The starting design is a nanobody that sits against strands and loops of a PemK/MazF family toxin, from a type II toxin-antitoxin system of a Clostridiaceae bacterium. Nothing here is measured in a lab: both structures and outcomes are computed.

Target: MVEQYDIVIIDLEPTKGNEKGKKRPCLIVSRTEFTNLTKFAWVLPITGREQKYPTDIALHTQNSVITGVIDAAQIRALDINSRSYQVIDKLDRAVINKVKDVVFGILN

Starting nanobody: QVQLVETGGGLVQAGGSLRLSCATSGFTLSRSLSGWYRQAPGKERELVASIISKDKTDYADSVKGRFTISRDNAKNTISLEMNSLKPDDTAVYYCNIFDLRTHEYANWGQGTQVTVSS

Predicted starting complex, target first:
Amino acid sequence: MVEQYDIVIIDLEPTKGNEKGKKRPCLIVSRTEFTNLTKFAWVLPITGREQKYPTDIALHTQNSVITGVIDAAQIRALDINSRSYQVIDKLDRAVINKVKDVVFGILN
Amino acid sequence: QVQLVETGGGLVQAGGSLRLSCATSGFTLSRSLSGWYRQAPGKERELVASIISKDKTDYADSVKGRFTISRDNAKNTISLEMNSLKPDDTAVYYCNIFDLRTHEYANWGQGTQVTVSS
């Protein structure tokens, strides 16, 4: 089960079949209780590209396992139960407020 | 480009052991998510074991306590020690690497066949 602000490697495309290296890192932004009730999580993709847009957020994780850019403009809703995933780290607490601010700004 | 070569498969009786090896090149293993996968005929390729960080490993429930993943950064190798093998472990075994800095996967190798007879 995933928790809010987990960094996961997960398939963003097909729900089954042969994998061809399509699993990508993502940040879980929805509340853990939402996922427990619905089996869905809202995720933001993480990319290795450089920061370019105002909605991009520099990624920092608690154990420094991975670097990159959080793409806050590309939110996805995923059925976590239908997908295999690996939790690889958790968002650094110092970045949480920035993520909240950017996502809130996109919505409001 | 990263090249992956899996070796160490073979035919073994149930209860036996094998050690698989994956030779890598072109990646820094200490900065990578390293994993062993398997694919039985007619089934999806599944993750068997992974090294997520220097001290964090993950295993499929079906192999916990029987399989051990390790890596040797100096030799650019990833290994899977498989003990107490069961017929259900019969599959082609593959390694793969995801670079946690560049976000690039290696290309899949040809794999190595493991066959466990009863």

Numbering is sequential along each chain, with no antibody scheme, and residues belong to the binder unless marked as the target's. In CDR3, F98 rests on target P25, L100 on target I66, H103 on target P25 and I46 to G48, and Y105 on target K23. In CDR2, S50 hydrogen-bonds to target Q86 and I52 lies against target I88. Each mutant is built on, and compared with, the parent sequence, meaning the best design so far.

What does I52R/H103Y do? It gives a poorer predicted binder, with no reliable placement on the target. Arginine puts a charge beside hydrophobic target I88, and tyrosine replaces a histidine that hydrogen-bonds to the backbone of target G48 and T67. Either substitution could be responsible.

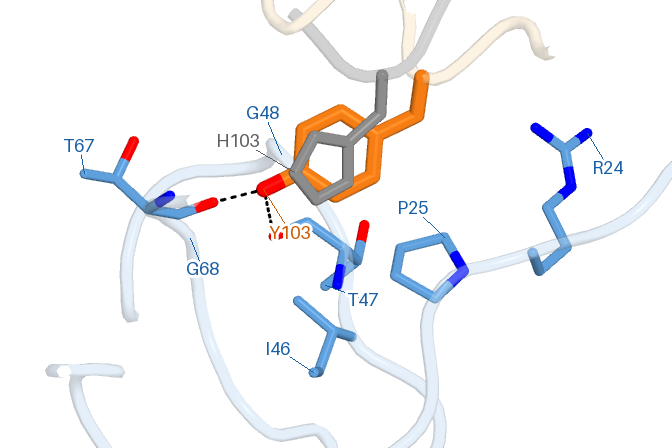
H103Y near target P25, I46 and T67, with the old side chain gray, the new one orange and target residues blue. Each close-up shows one of several predicted models, with close polar atoms joined by dashes; a bond that most other predictions lack is treated as absent in the text.

How does L33R/F98I fare? It is predicted to destabilize the complex, and its position becomes uncertain. L33, in CDR1, grazes target I9 and Q86, while F98 covers target P25. Adding charge and removing a ring may both suit this largely nonpolar surface badly.

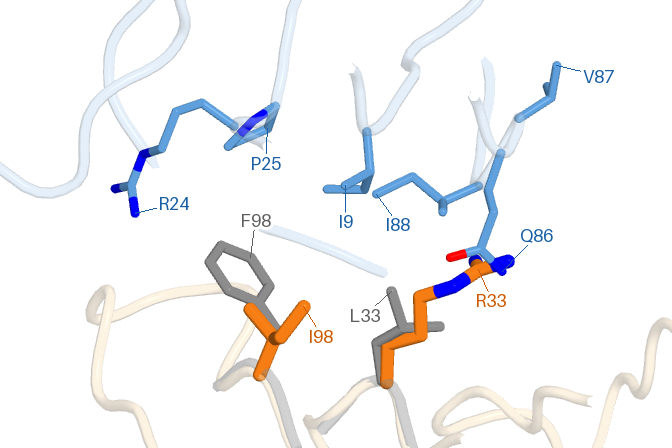
L33R/F98I laid onto the earlier pose, beside target I9, P25 and Q86.

What about L33P/I52V? This is also a poorer predicted binder, without a dependable pose. Proline may distort CDR1, and the shorter valine may reach target I88 less well.

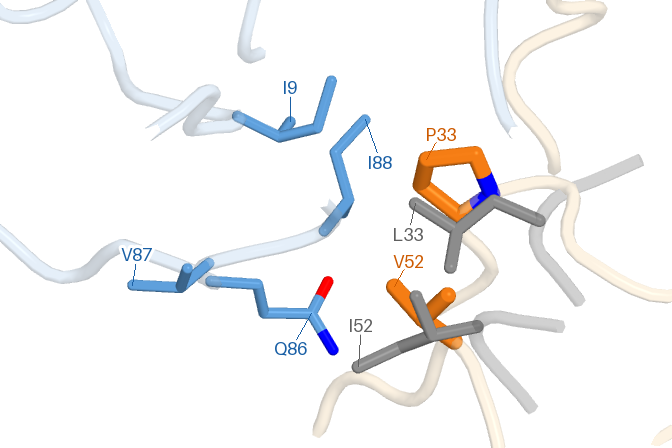
L33P/I52V near target I9, Q86 and I88.

What follows from R31T/S53P? The mutant is a better predicted binder and becomes the parent sequence. Position 31 in CDR1 has no lasting target contact either way. In CDR2, proline settles against target V65, which serine only brushes, although H103 loses contact with target P25. The added nonpolar contact may explain the gain, but neither substitution is tested alone.

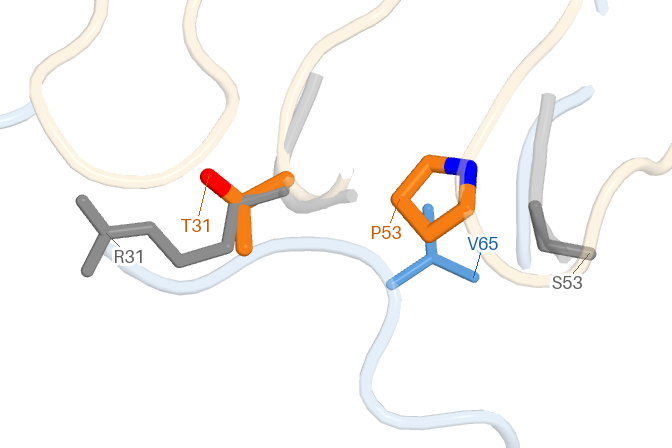
R31T/S53P, shown with target V65.

How does L33N/L100T compare? It is a far poorer predicted binder that cannot be placed with confidence. Two leucines, one near target I9 and I88 and the other on target I66, become smaller and more polar, probably leaving those isoleucines less well covered.

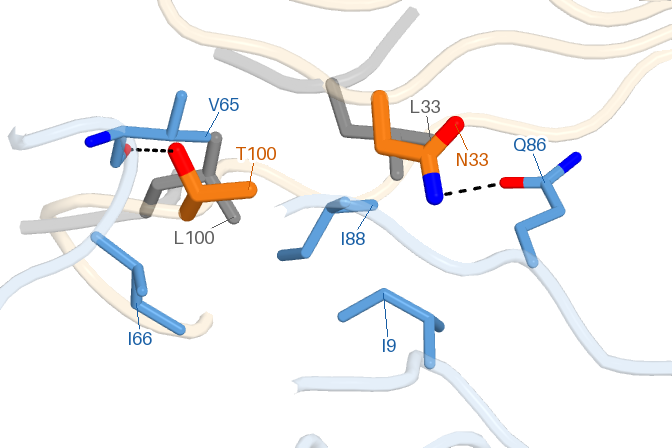
L33N/L100T near target I9, I66 and I88.

What is the effect of I52T/Y105E? The pair is predicted to stabilize the complex and is carried forward. Threonine still touches target I88. Glutamate keeps the contact and backbone hydrogen bond with target K23, whose positive charge may suit it, and trades target K22 for G21. The nanobody also shifts: L33 meets target I88, framework Y37 hydrogen-bonds to target K23, and K54 replaces P53 against target V65. The gain cannot be assigned to either substitution alone.

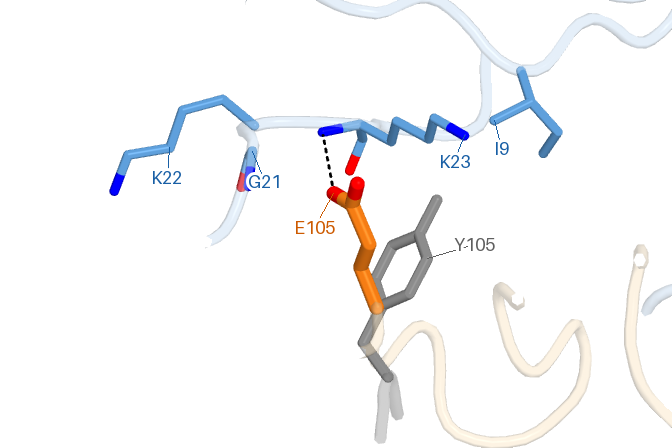
Y105E beside target G21, K22 and K23.

What happens with L33F alone? It makes a poorer predicted binder. Like leucine, the ring touches target I9, Q86 and I88, but its neighbors rearrange. P53 and R101 gain contacts around target S64 to T67, while Y37 and F98 lose theirs with target K23 and S50 loses its bond to target Q86. The extra bulk may tilt the interface.

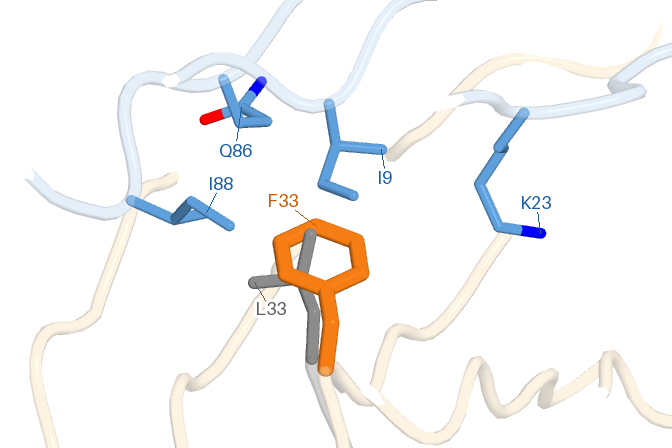
L33F among target I9, K23, Q86 and I88.

And H103N? This substitution is predicted to destabilize the complex greatly. Histidine fits against target P25, I46, T47 and G48 and hydrogen-bonds to the backbone of target T67, whereas asparagine retains only target P25. E105 gains a salt bridge to target K23 while leaving target G21. The small amide apparently cannot fill the ring's place.

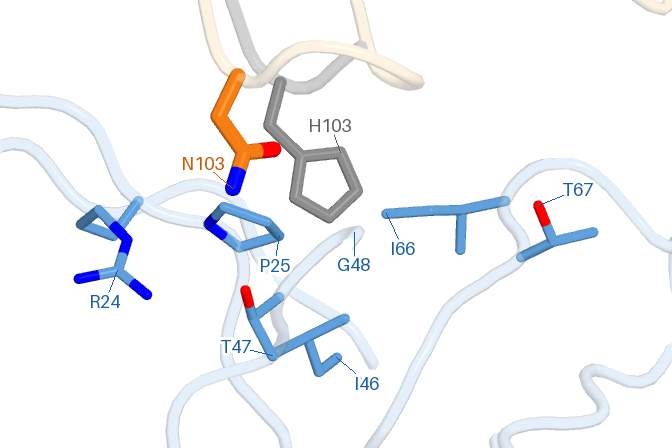
H103N near target P25, I46, T47, G48 and T67.

Where does F98M/E105L lead? It leads to a much poorer predicted binder. Methionine keeps target I9 and K23 but loses target P25. Leucine keeps target G21 but gives up the contact and hydrogen bond with target K23. Both the flat ring and the polar group may matter.

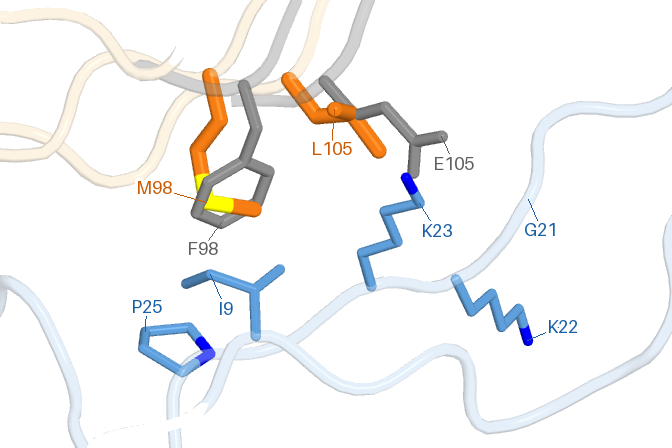
F98M/E105L beside target I9, G21, K23 and P25.

What does the isomer swap L33I do? It is predicted to destabilize the complex substantially. Isoleucine holds target Q86 and I88 but loses target I9, and S50 now touches target Q86 without a hydrogen bond. Branching nearer the backbone seems to give a poorer fit despite similar hydrophobicity.

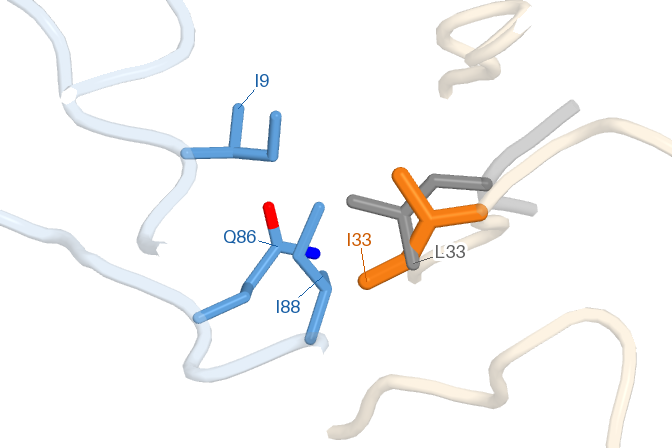
L33I with target I9, Q86 and I88.

How does S50N fare? Predicted binding is about unchanged, and the parent sequence stays. Asparagine leans on target Q86 in place of serine's hydrogen bond, suggesting that this bond is replaceable.

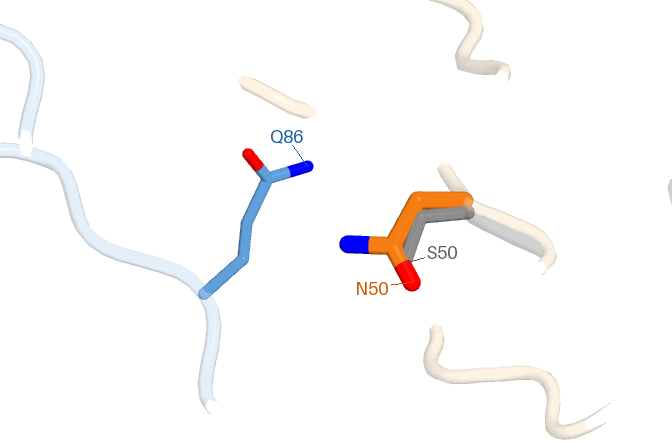
S50N beside target Q86.

What comes of L33M/K54E? The result is a far poorer predicted binder. Methionine misses target I9, and the bond from S50 to target Q86 disappears. Position 54 still touches target V65 despite its reversed charge. The losses echo L33I, though K54E may contribute.

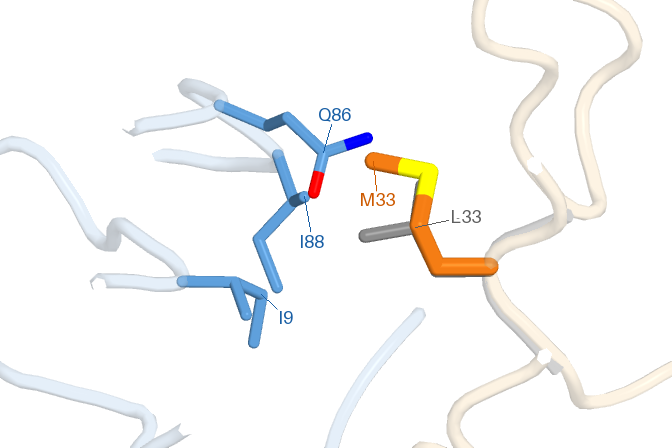
L33M near target I9, Q86 and I88.

What if L33I/F98I is made? A large destabilization is predicted, with no trustworthy pose. L33 and F98 both touch target I9 in the parent sequence, so this mutant may uncover it from two sides. L33I is already costly alone, leaving the share of F98I unknown.

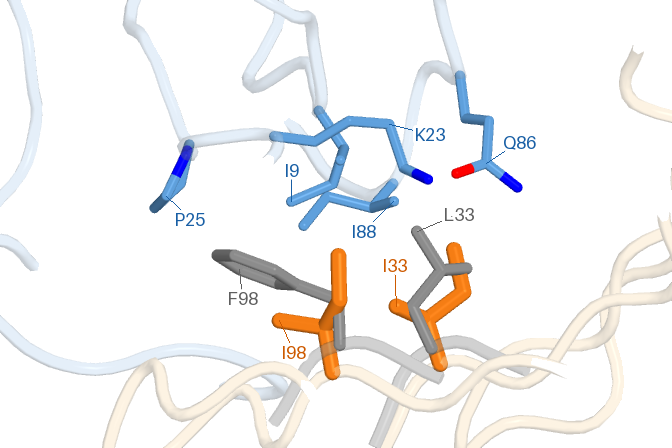
L33I/F98I near target I9, K23, P25 and I88.

And L33I/K56R? It too is a much poorer predicted binder. Isoleucine retains only target Q86, to which S50 no longer bonds. In CDR2, lysine's hydrogen bond to the backbone of target V87 gives way to glancing arginine contacts. L33I could account for the drop by itself.

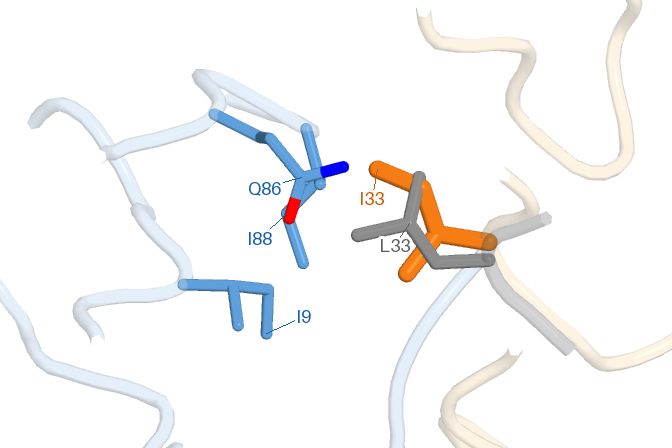
L33I beside target I9, Q86 and I88.

What does P53S/R101G do? It is predicted to destabilize the complex. Before and after, these positions only skim target V65 and T67, respectively, so their own contacts do not explain it. L100 does lose target I88, perhaps because serine and glycine loosen the loops.

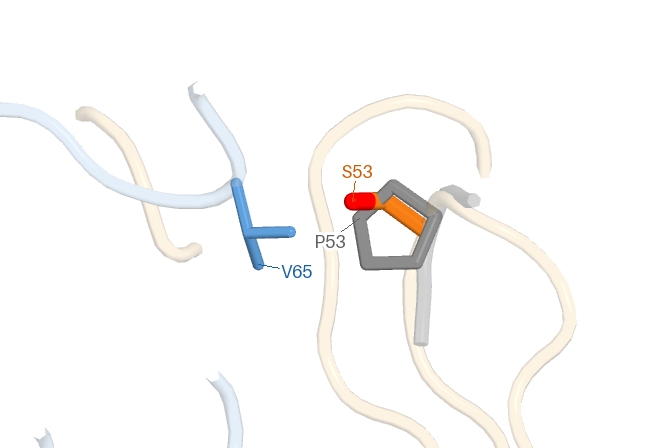
P53S next to target V65.

How does S50P/L100Y compare? It is a far poorer predicted binder whose placement is unresolved. L100 nestles among target I9, V65, I66 and I88, where a larger, hydroxyl-bearing ring may not fit. Proline also removes the hydroxyl that bonds to target Q86 and could strain the backbone.

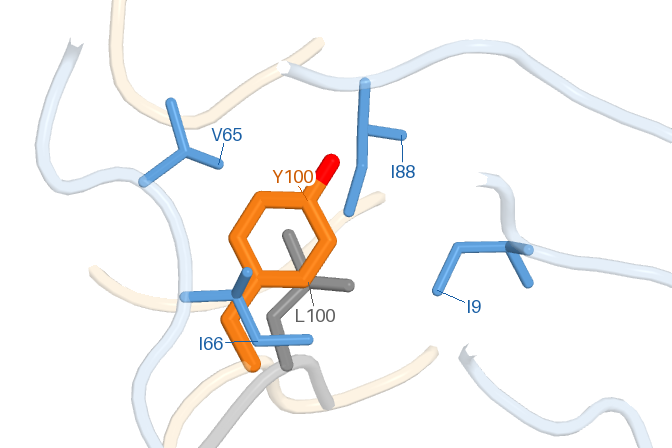
L100Y among target I9, V65, I66 and I88.

What about F98W/E105D? The pair is predicted to destabilize the complex severely, and no clear pose emerges. Both substitutions preserve chemical class but alter size. Tryptophan may crowd target I9, K23 and P25, while aspartate may fall short of the backbone of target K23.

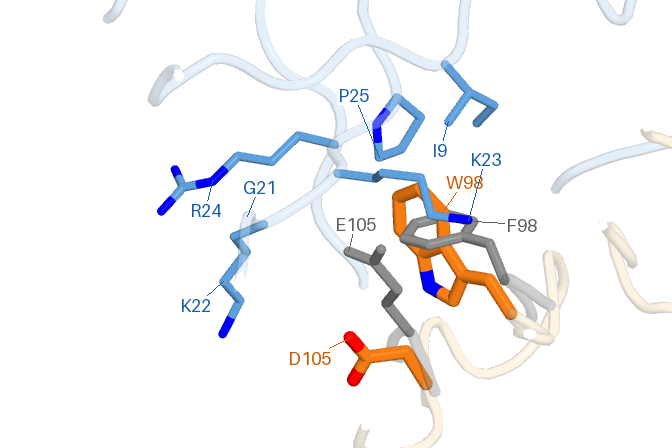
F98W/E105D near target I9, G21, K23 and P25.

What is the effect of S50G? It yields a better predicted binder, which becomes the parent sequence. Glycine gives up the hydrogen bond and hardly contacts target Q86, while E105 gains a salt bridge with target K23. Removing the side chain may let the surfaces settle together more comfortably. It also suggests that losing this hydrogen bond is not what hurts the L33 mutants.

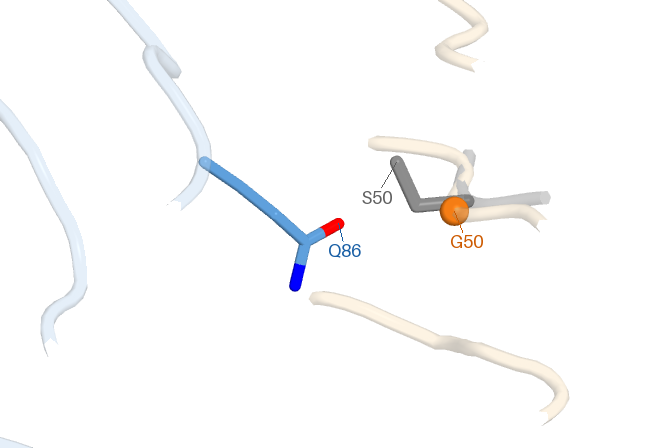
S50G beside target Q86.

How does K56R/L100D fare? It is a much poorer predicted binder, with no reliable pose. Aspartate would bring a charge among target I9, V65, I66 and I88, which is probably costly. Arginine may also disturb the bond to the backbone of target V87.

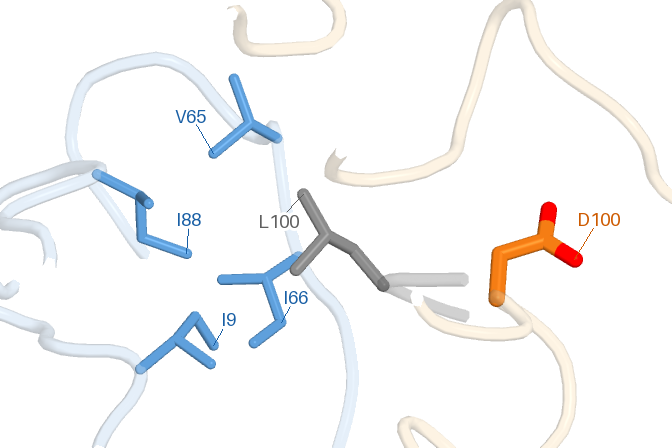
L100D laid onto the earlier pose, among target I9, V65, I66 and I88.

The best design overall carries R31T/S50G/I52T/S53P/Y105E. It is a far better predicted binder than the start, and its interface is modelled with confidence.

Final nanobody: QVQLVETGGGLVQAGGSLRLSCATSGFTLSTSLSGWYRQAPGKERELVAGITPKDKTDYADSVKGRFTISRDNAKNTISLEMNSLKPDDTAVYYCNIFDLRTHEEANWGQGTQVTVSS

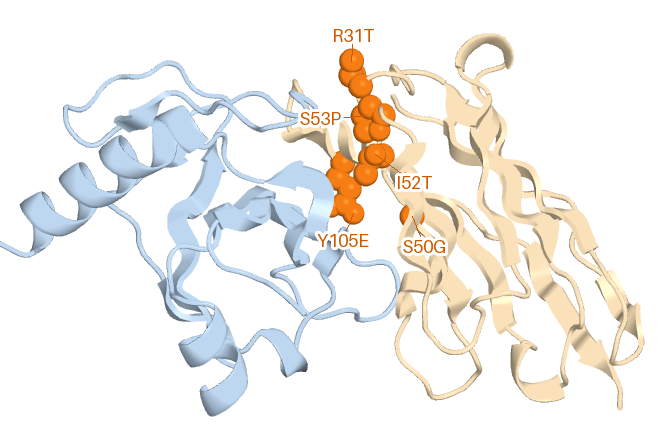
The whole final complex, with the target pale blue, the binder pale orange and side chains that differ from the start as orange spheres.

The predictions favor closely fitted hydrophobic side chains around target I9: leucine at 33 reaching target Q86 and I88, phenylalanine at 98 over target K23 and P25, and leucine at 100 against target V65, I66 and I88. They also favor histidine at 103, lying along target I46 to G48 and bonding to the target backbone. Single substitutions support L33 and H103 directly, whereas the evidence for F98 and L100 comes from pairs.

Around this core, the favored design meets target K23 with E105 and Y37, bonds K56 and framework R45 to the backbone of target V87 and G17, and leaves room near target Q86 with glycine at 50. T52 and P53 belong to favorable pairs, though their separate worth is unknown. The predictions argue against charged or polar replacements for the hydrophobic core, and against changing its side chains' size or branching, even by a step as small as leucine to isoleucine.